# Designing a nanobody against a Ppx/GppA phosphatase domain-containing protein

The target was a Ppx/GppA phosphatase domain-containing protein from Burkholderiales, and the binder was a 124-residue nanobody. All structures and binding outcomes here were computed, and none was measured.

Target sequence: MALQRPSTPKRRSLPAAARPDPRREMLRDGLRQTVDHLKQRRADLIDAGTIADYVALNWLEWHGGSLRLTIVGGNVCKQMAPAAPTS

Starting design: QVQLQESGGGLVQAGGSLRLSCTVSGRTFSTAVLGWFRQAAGKGREFVAAMLWKLGTTYHTDSVKGRFTISKDSAKNTMYLQMNSLKPEDTAVYYCAHQNSANSLTDASLYKNWGQGTQVTVSS

The predicted pose of the binder on its target:
């Protein structure tokens, strides 16, 4: 929203669409491992709160009753691919 | 281990309503998934609905969506299936089931603990 067009009486400015937060950063960093667990049919290794958070972010979805990566989640993984080294 | 007991089945006229209960006992974990399946005479078990126990996330098969609602009462360790607008094709034995895996809510082979079932009969 770089520009608003005022055409009628005042509107309050809306906050920025997204802001970084530590939980979201943690979820992003863990998404690839989560996807690996799903591929291995080991969803029991994924915390239920983490699953719920990924679904709420639309990074994972329930499709036909199966948990899978969304297009949005896939883009997140691509953005993080160079950070794969452990430490 | 987890033990499950269904109740609330019975005979109801088409268009009517019925609420099934599934009482859960034993140790449950944050990854618990509870589901409802049904088996009509001469058919295999069919997925109906499921819930992630801790978070309350739910999923319903398309044929019951809008008519059936899964819910829980955590204080009573009880899962419910509210069935509205019942049709004769809903006639079946209804089972509740439990798994710890979240890979698939609909895959019966992932559910390790099963109740004994409760009969629902919908007359035309």
């Amino acid at each position: 929203m770089a520009l608003q067009r005022p055409s009628t009486p005042k509107r309050r400015s809306l906050p920025a669409a997204a802001r970084p937060d530590p939980r979201r950063e943690m979820l992003r960093d863990g998404l690839r491992q989560t996807v690996d667990h799903l591929k291995q049919r080991r969803a029991d290794l994924i915390d239920a709160g983490t699953i719920a958070d990924y679904v709420a972010l639309n990074w994972l979805e329930w499709h036909g009753g199966s948990l899978r990566l969304t297009i949005v989640g896939g883009n997140v993984c691509k953005q993080m691919a160079p950070a794969a080294p452990t430490s | 281990q987890v033990q499950l007991q269904e109740s609330g089945g019975g005979l109801v006229q088409a268009g009517g309503s019925l609420r099934l209960s599934c009482t859960v006992s034993g140790r449950t974990f944050s990854t618990a998934v509870l589901g409802w399946f049904r088996q009509a005479a001469g058919k295999g078990r069919e997925f109906v609905a499921a819930m992630l126990w801790k978070l309350g996330t739910t999923y319903h098969t398309d044929s019951v969506k809008g008519r059936f609602t899964i819910s829980k009462d955590s204080a009573k360790n009880t899962m419910y299936l509210q069935m509205n607008s019942l049709k004769p094709e809903d006639t079946a034995v209804y089972y509740c089931a439990h798994q710890n895996s979240a890979n698939s809510l609909t895959d019966a082979s992932l559910y390790k603990n099963w109740g004994q079932g409760t009969q629902v009969t919908v007359s035309s």

Residues are numbered sequentially along each chain, not by an antibody scheme. Target residues are labelled as such, and all others belong to the nanobody.

The starting design sat on the target through two of its binding loops, CDR2 and CDR3. In CDR3, N103 hydrogen-bonded to the backbone of target L38, R42 and A43, and D107 formed a salt bridge with target R41. The main chains of N103 and L105 paired with those of target L67 and G65, respectively. In CDR2, L52 rested on target W62, L55 on target A52, and Y59 on target G64 and G65.

## Trial 1

L55→N replaced the leucine on target A52, and N103→V replaced the asparagine bonded to the target backbone. Predicted binding was about unchanged, so the starting design remained the current lead.

The pose shifted, and N55 only grazed the target. V103 kept the main-chain bond to target L67 and packed against target L38 and A43, while A102 settled on target I51. New nonpolar contact may have offset the lost hydrogen bonds.

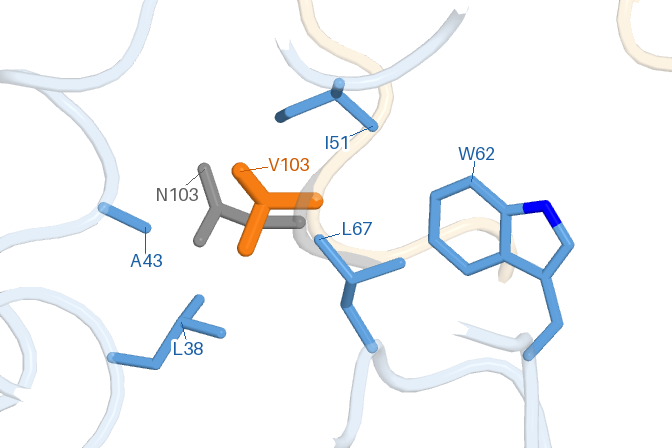
N103→V near target L38, A43 and L67, with the old side chain gray, the new one orange and target residues blue. Only one of the repeated predictions is pictured each time, with dashes for its possible hydrogen bonds; the discussion ignores those that don't recur across predictions.

## Trial 2

S30→V, Y59→F, S101→P and N103→T came together. S30 had brushed target A48 and S101 target A43 and D44, while Y59 and N103 made their starting contacts. The set was predicted to impair binding.

No reliable pose emerged. Threonine lacks asparagine's amide and proline restricts the backbone, so either could have disturbed CDR3.

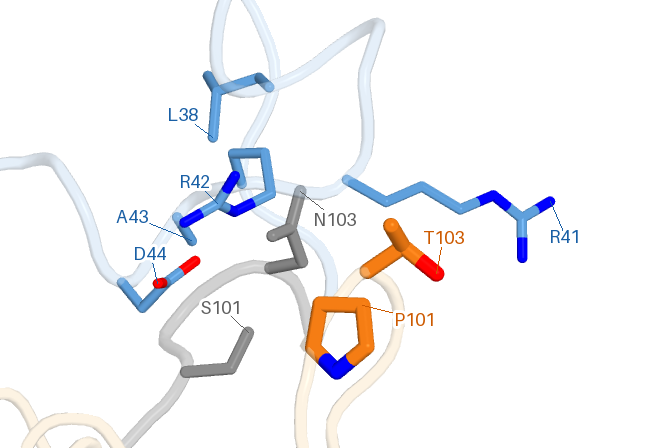
N103→T and S101→P beside target L38 and R41 to D44.

## Trial 3

S30→T and T31→S altered CDR1 residues lying lightly against target A48. N100→G removed a slight contact with target D44, and D107→Y replaced the partner of target R41. Predicted affinity fell.

The variant could not be placed with confidence. Losing the salt bridge is a plausible cause, though it was not tested alone.

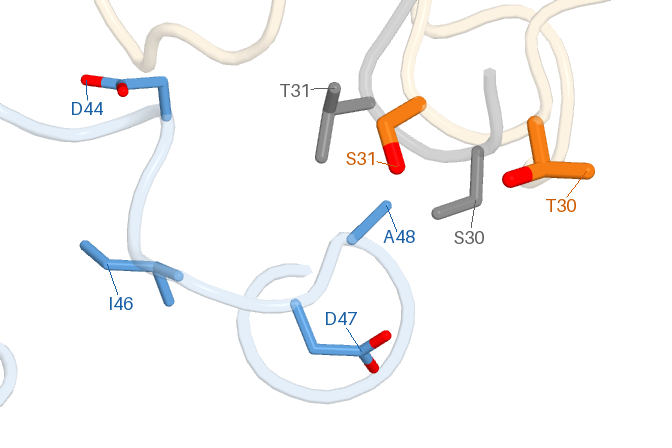
T31→S and S30→T near target D44, I46, D47 and A48.

## Trial 4

K54→T changed a CDR2 lysine that had no lasting contact with the target. The result was a predicted gain, and this variant became the current lead.

T54 made no steady contact either, although S104 now packed against target S66. The contacts do not clearly explain the gain.

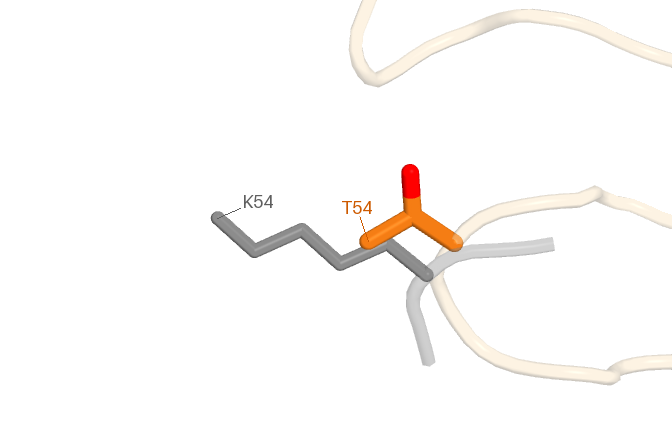
K54→T, with no target residue close enough to be drawn.

## Trial 5

F29→S and Y111→F changed residues without steady target contacts. T57→I changed one that skimmed target W62, and S101→N one that skimmed target R41, A43 and D44. The variant was predicted to bind better, and all four replacements were carried forward.

I57 packed on target W62, and N101 hydrogen-bonded to the backbone of target R41 and A43, while S104's packing was lost. Isoleucine suits an aromatic face, and asparagine reaches farther than serine. Either may have helped, but neither was isolated.

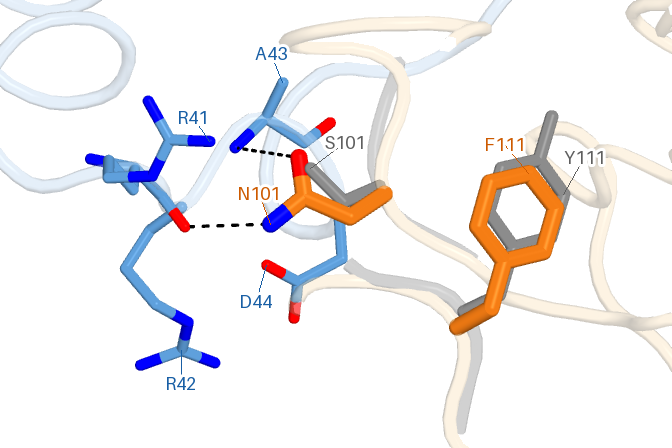
S101→N and Y111→F, shown with target R41 to D44.

## Trial 6

S104→N enlarged a residue lying just against target G65 and S66. It brought a large predicted loss.

No dependable pose was found. Position 104 sits between two residues that pair with the target's main chain, so there may be little room for a larger side chain.

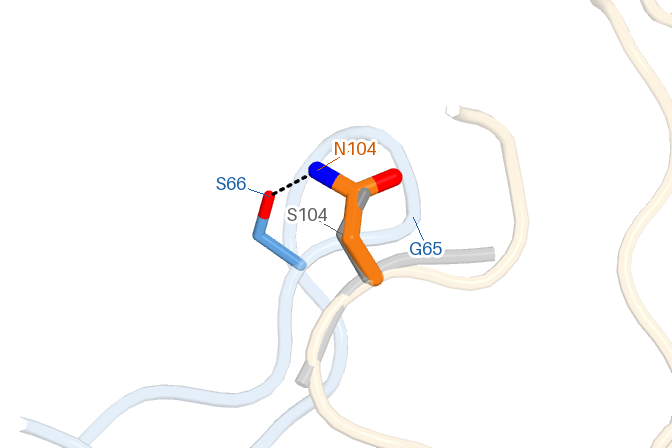
S104→N beside target G65 and S66.

## Trial 7

L55→M and Y59→H changed residues packed on target A48 and A52 and on target G64 and G65, respectively. N100→D and A102→G changed residues that grazed target D44, among others for A102. Predicted affinity dropped sharply.

The placement became uncertain. D100 might have been repelled by target D44, and G102 might have loosened the loop.

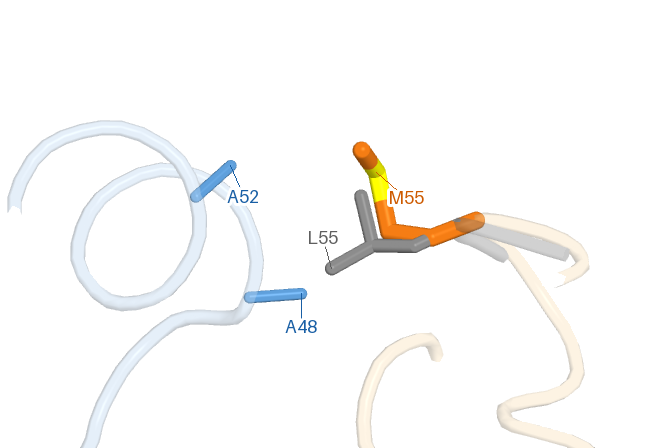
L55→M near target A48 and A52.

## Trial 8

N101→S and N103→L replaced both asparagines bonded to the target backbone. L105→G removed the side chain on target W62 and G65, and S109→P changed a residue without steady contact. This design was predicted to bind far worse.

It had no convincing pose, perhaps because polar and nonpolar anchors were removed together.

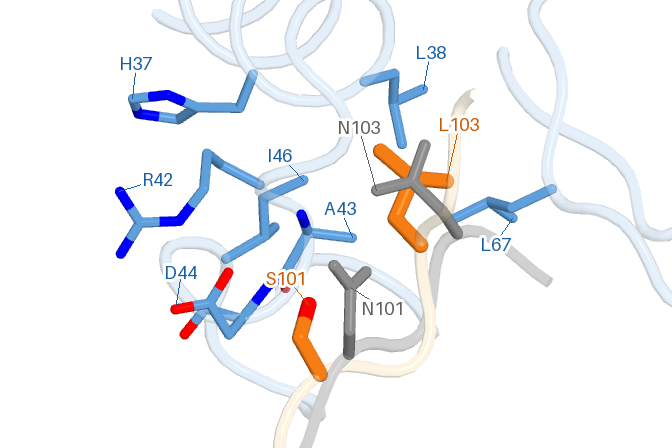
N103→L and N101→S near target L38, R42, A43 and D44.

## Trial 9

L55→R and N103→W changed residues resting on target A48 and A52 and on target L38, R41 and A43, respectively. D107→Q and L110→D changed the salt-bridge partner of target R41 and a leucine grazing it. A large predicted loss followed.

The complex could not be modelled confidently. Tryptophan may be too bulky at 103, and the new aspartate may have been poorly placed to stand in for D107.

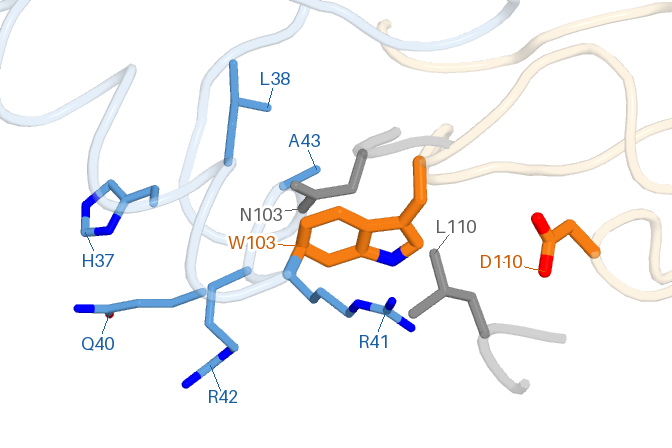
N103→W and L110→D near target L38, R41, R42 and A43.

## Trial 10

S30→Q, L52→K and S104→D altered light contacts with target D47 and A48, target W62, and target G65 and S66, respectively. N101→P replaced an asparagine bonded to the target backbone. Together they were predicted to impair binding severely.

No pose was trustworthy. Proline cannot donate hydrogen bonds, and aspartate at 104 may have crowded the site, as suspected for asparagine.

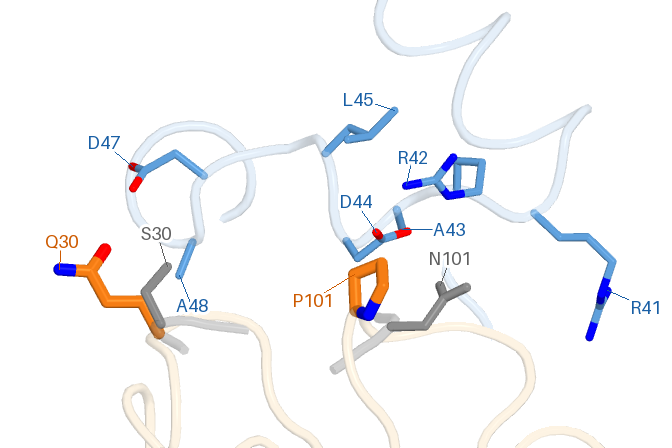
N101→P and S30→Q near target R41, A43, D47 and A48.

## Trial 11

N103→G removed the side chain bonded to target L38, R42 and A43, and L110→F enlarged a residue grazing target R41. Predicted affinity fell steeply.

The binder found no settled position. Glycine offers neither asparagine's hydrogen bonds nor valine's packing, though F110 may also have contributed.

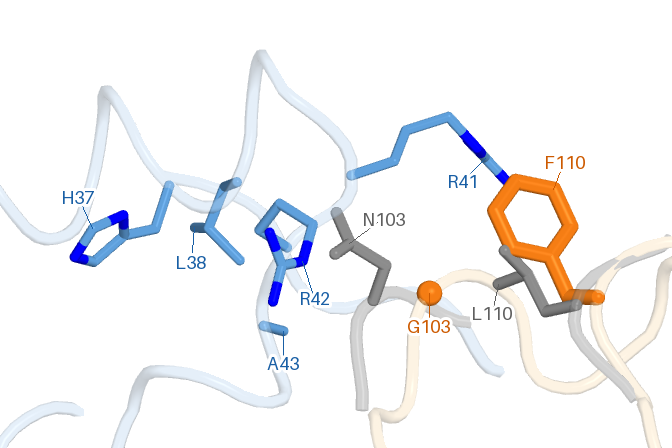
N103→G and L110→F near target L38, R41, R42 and A43.

## Trial 12

Y59→W enlarged the ring on target G64 and G65. T54→I, N100→Y and L110→M changed slight contacts with target A48, D44 and R41, respectively. The variant was predicted to bind much worse.

Its pose was unresolved. Added bulk may have been responsible, but no single position can be blamed.

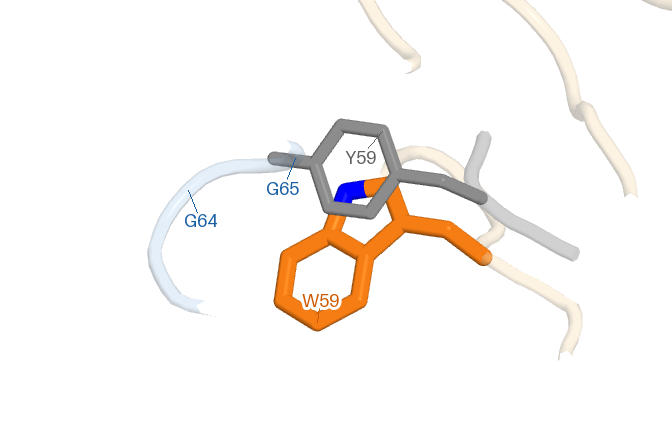
Y59→W beside target G64 and G65.

## Trial 13

L52→R and L105→I changed leucines touching target W62, the former only lightly. Y59→H changed the ring on the target glycines, and N101→L replaced an amide bonded to the target backbone. The predicted loss was large.

No credible pose remained. Leucine cannot make N101's side-chain bonds, and isoleucine's branch near the backbone might hinder pairing with target G65.

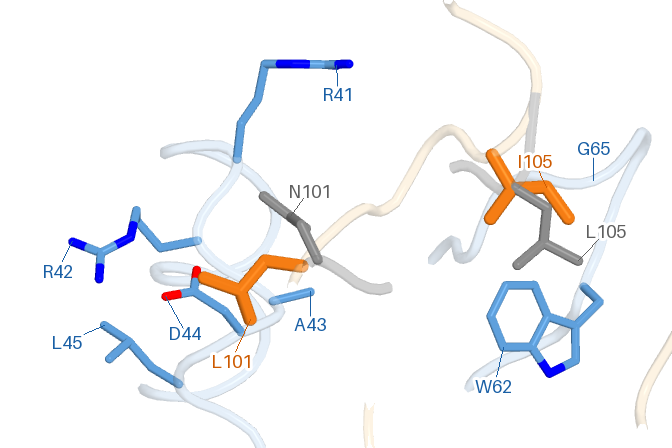
N101→L and L105→I near target R41, A43, W62 and G65.

## Trial 14

T31→L replaced a threonine packed on target D47 and A48, and L52→H replaced a leucine grazing target W62. The pair was predicted to improve binding and joined the current lead.

L31 had no steady contact, and H52 only brushed target A48. Elsewhere, N101 traded its bond to target A43 for one to target D44, and S109 gained a hydrogen bond to target R41. The benefit may therefore have come indirectly, through the seating of CDR3.

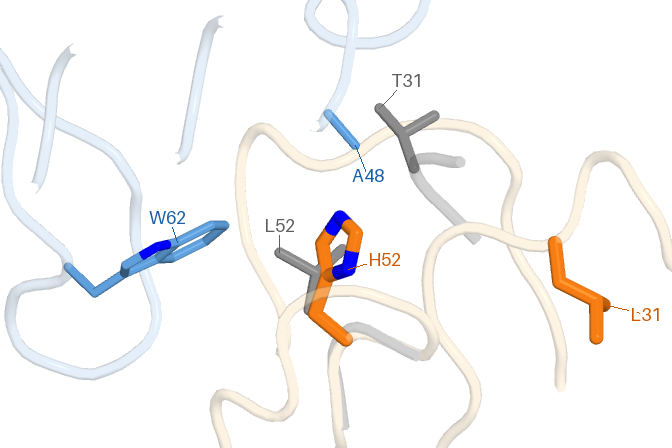
T31→L and L52→H, shown with target A48 and W62.

## Trial 15

H52→L restored leucine in place of the histidine brushing target A48. Predicted affinity fell sharply.

The pose was no longer reliable. Histidine thus mattered in this design, although its slight contact does not explain why. Earlier leads had tolerated L52, so the preference probably depended on L31.

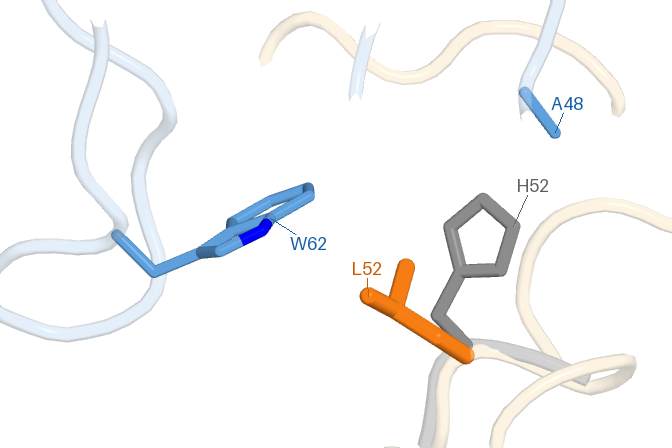
H52→L near target A48 and W62.

## Trial 16

L105→Q changed the leucine packed on target W62 and G65. It was predicted to impair binding greatly.

No confident placement resulted. Glutamine could in principle keep the main-chain bond, so the likelier problem was a polar amide where nonpolar packing on the tryptophan had been.

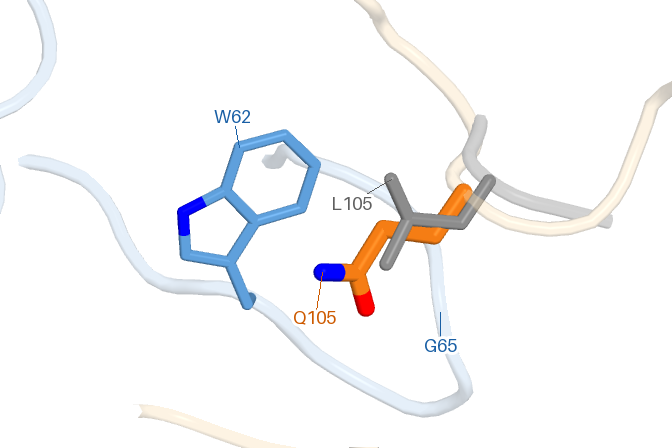
L105→Q beside target W62 and G65.

## Trial 17

N101→S replaced the asparagine bonded to target R41 and D44, and F111→Y changed a residue without steady contact. The variant was predicted to bind worse.

S101 only skimmed target R41, A43 and D44, and Y111 still made no steady contact. Serine was probably too short to keep the hydrogen bonds, although the two replacements were not separated.

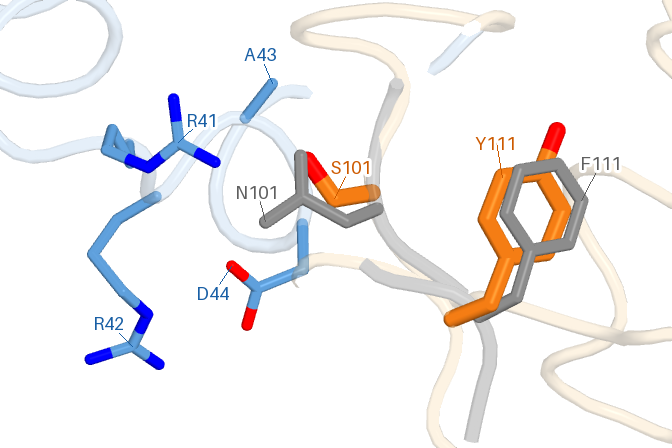
N101→S and F111→Y, shown with target R41 to D44.

## What the target wants from a binder

The best design came from trial 14 and carried F29→S, T31→L, L52→H, K54→T, T57→I, S101→N and Y111→F. It was predicted to bind far better than the starting design, with a moderately confident interface.

Final design: QVQLQESGGGLVQAGGSLRLSCTVSGRTSSLAVLGWFRQAAGKGREFVAAMHWTLGITYHTDSVKGRFTISKDSAKNTMYLQMNSLKPEDTAVYYCAHQNNANSLTDASLFKNWGQGTQVTVSS

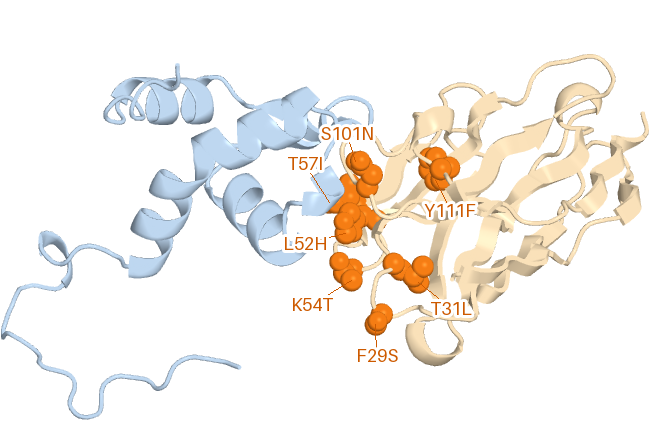
The final complex, with the target pale blue, the binder pale orange and side chains that differ from the start as orange spheres.

The predictions favor polar CDR3 side chains around target L38 to D44. Asparagines at 101 and 103 bonded to exposed backbone, while D107 and S109 engaged target R41 and L110 packed against it. Valine at 103 was tolerated in one shifted pose.

On the strand side, the predictions favor main-chain pairing with target G65 and L67, a small serine at 104, and nonpolar L105 and I57 on target W62. The best design also kept Y59 on the target glycines and L55 on helical target A48 and I51.

The clearest changes to avoid are asparagine at 104, glutamine at 105, and leucine at 52 alongside L31, each a large predicted loss on its own. Replacing Y59, N101 or D107 also accompanied predicted losses, but only in combinations, so that evidence is weaker.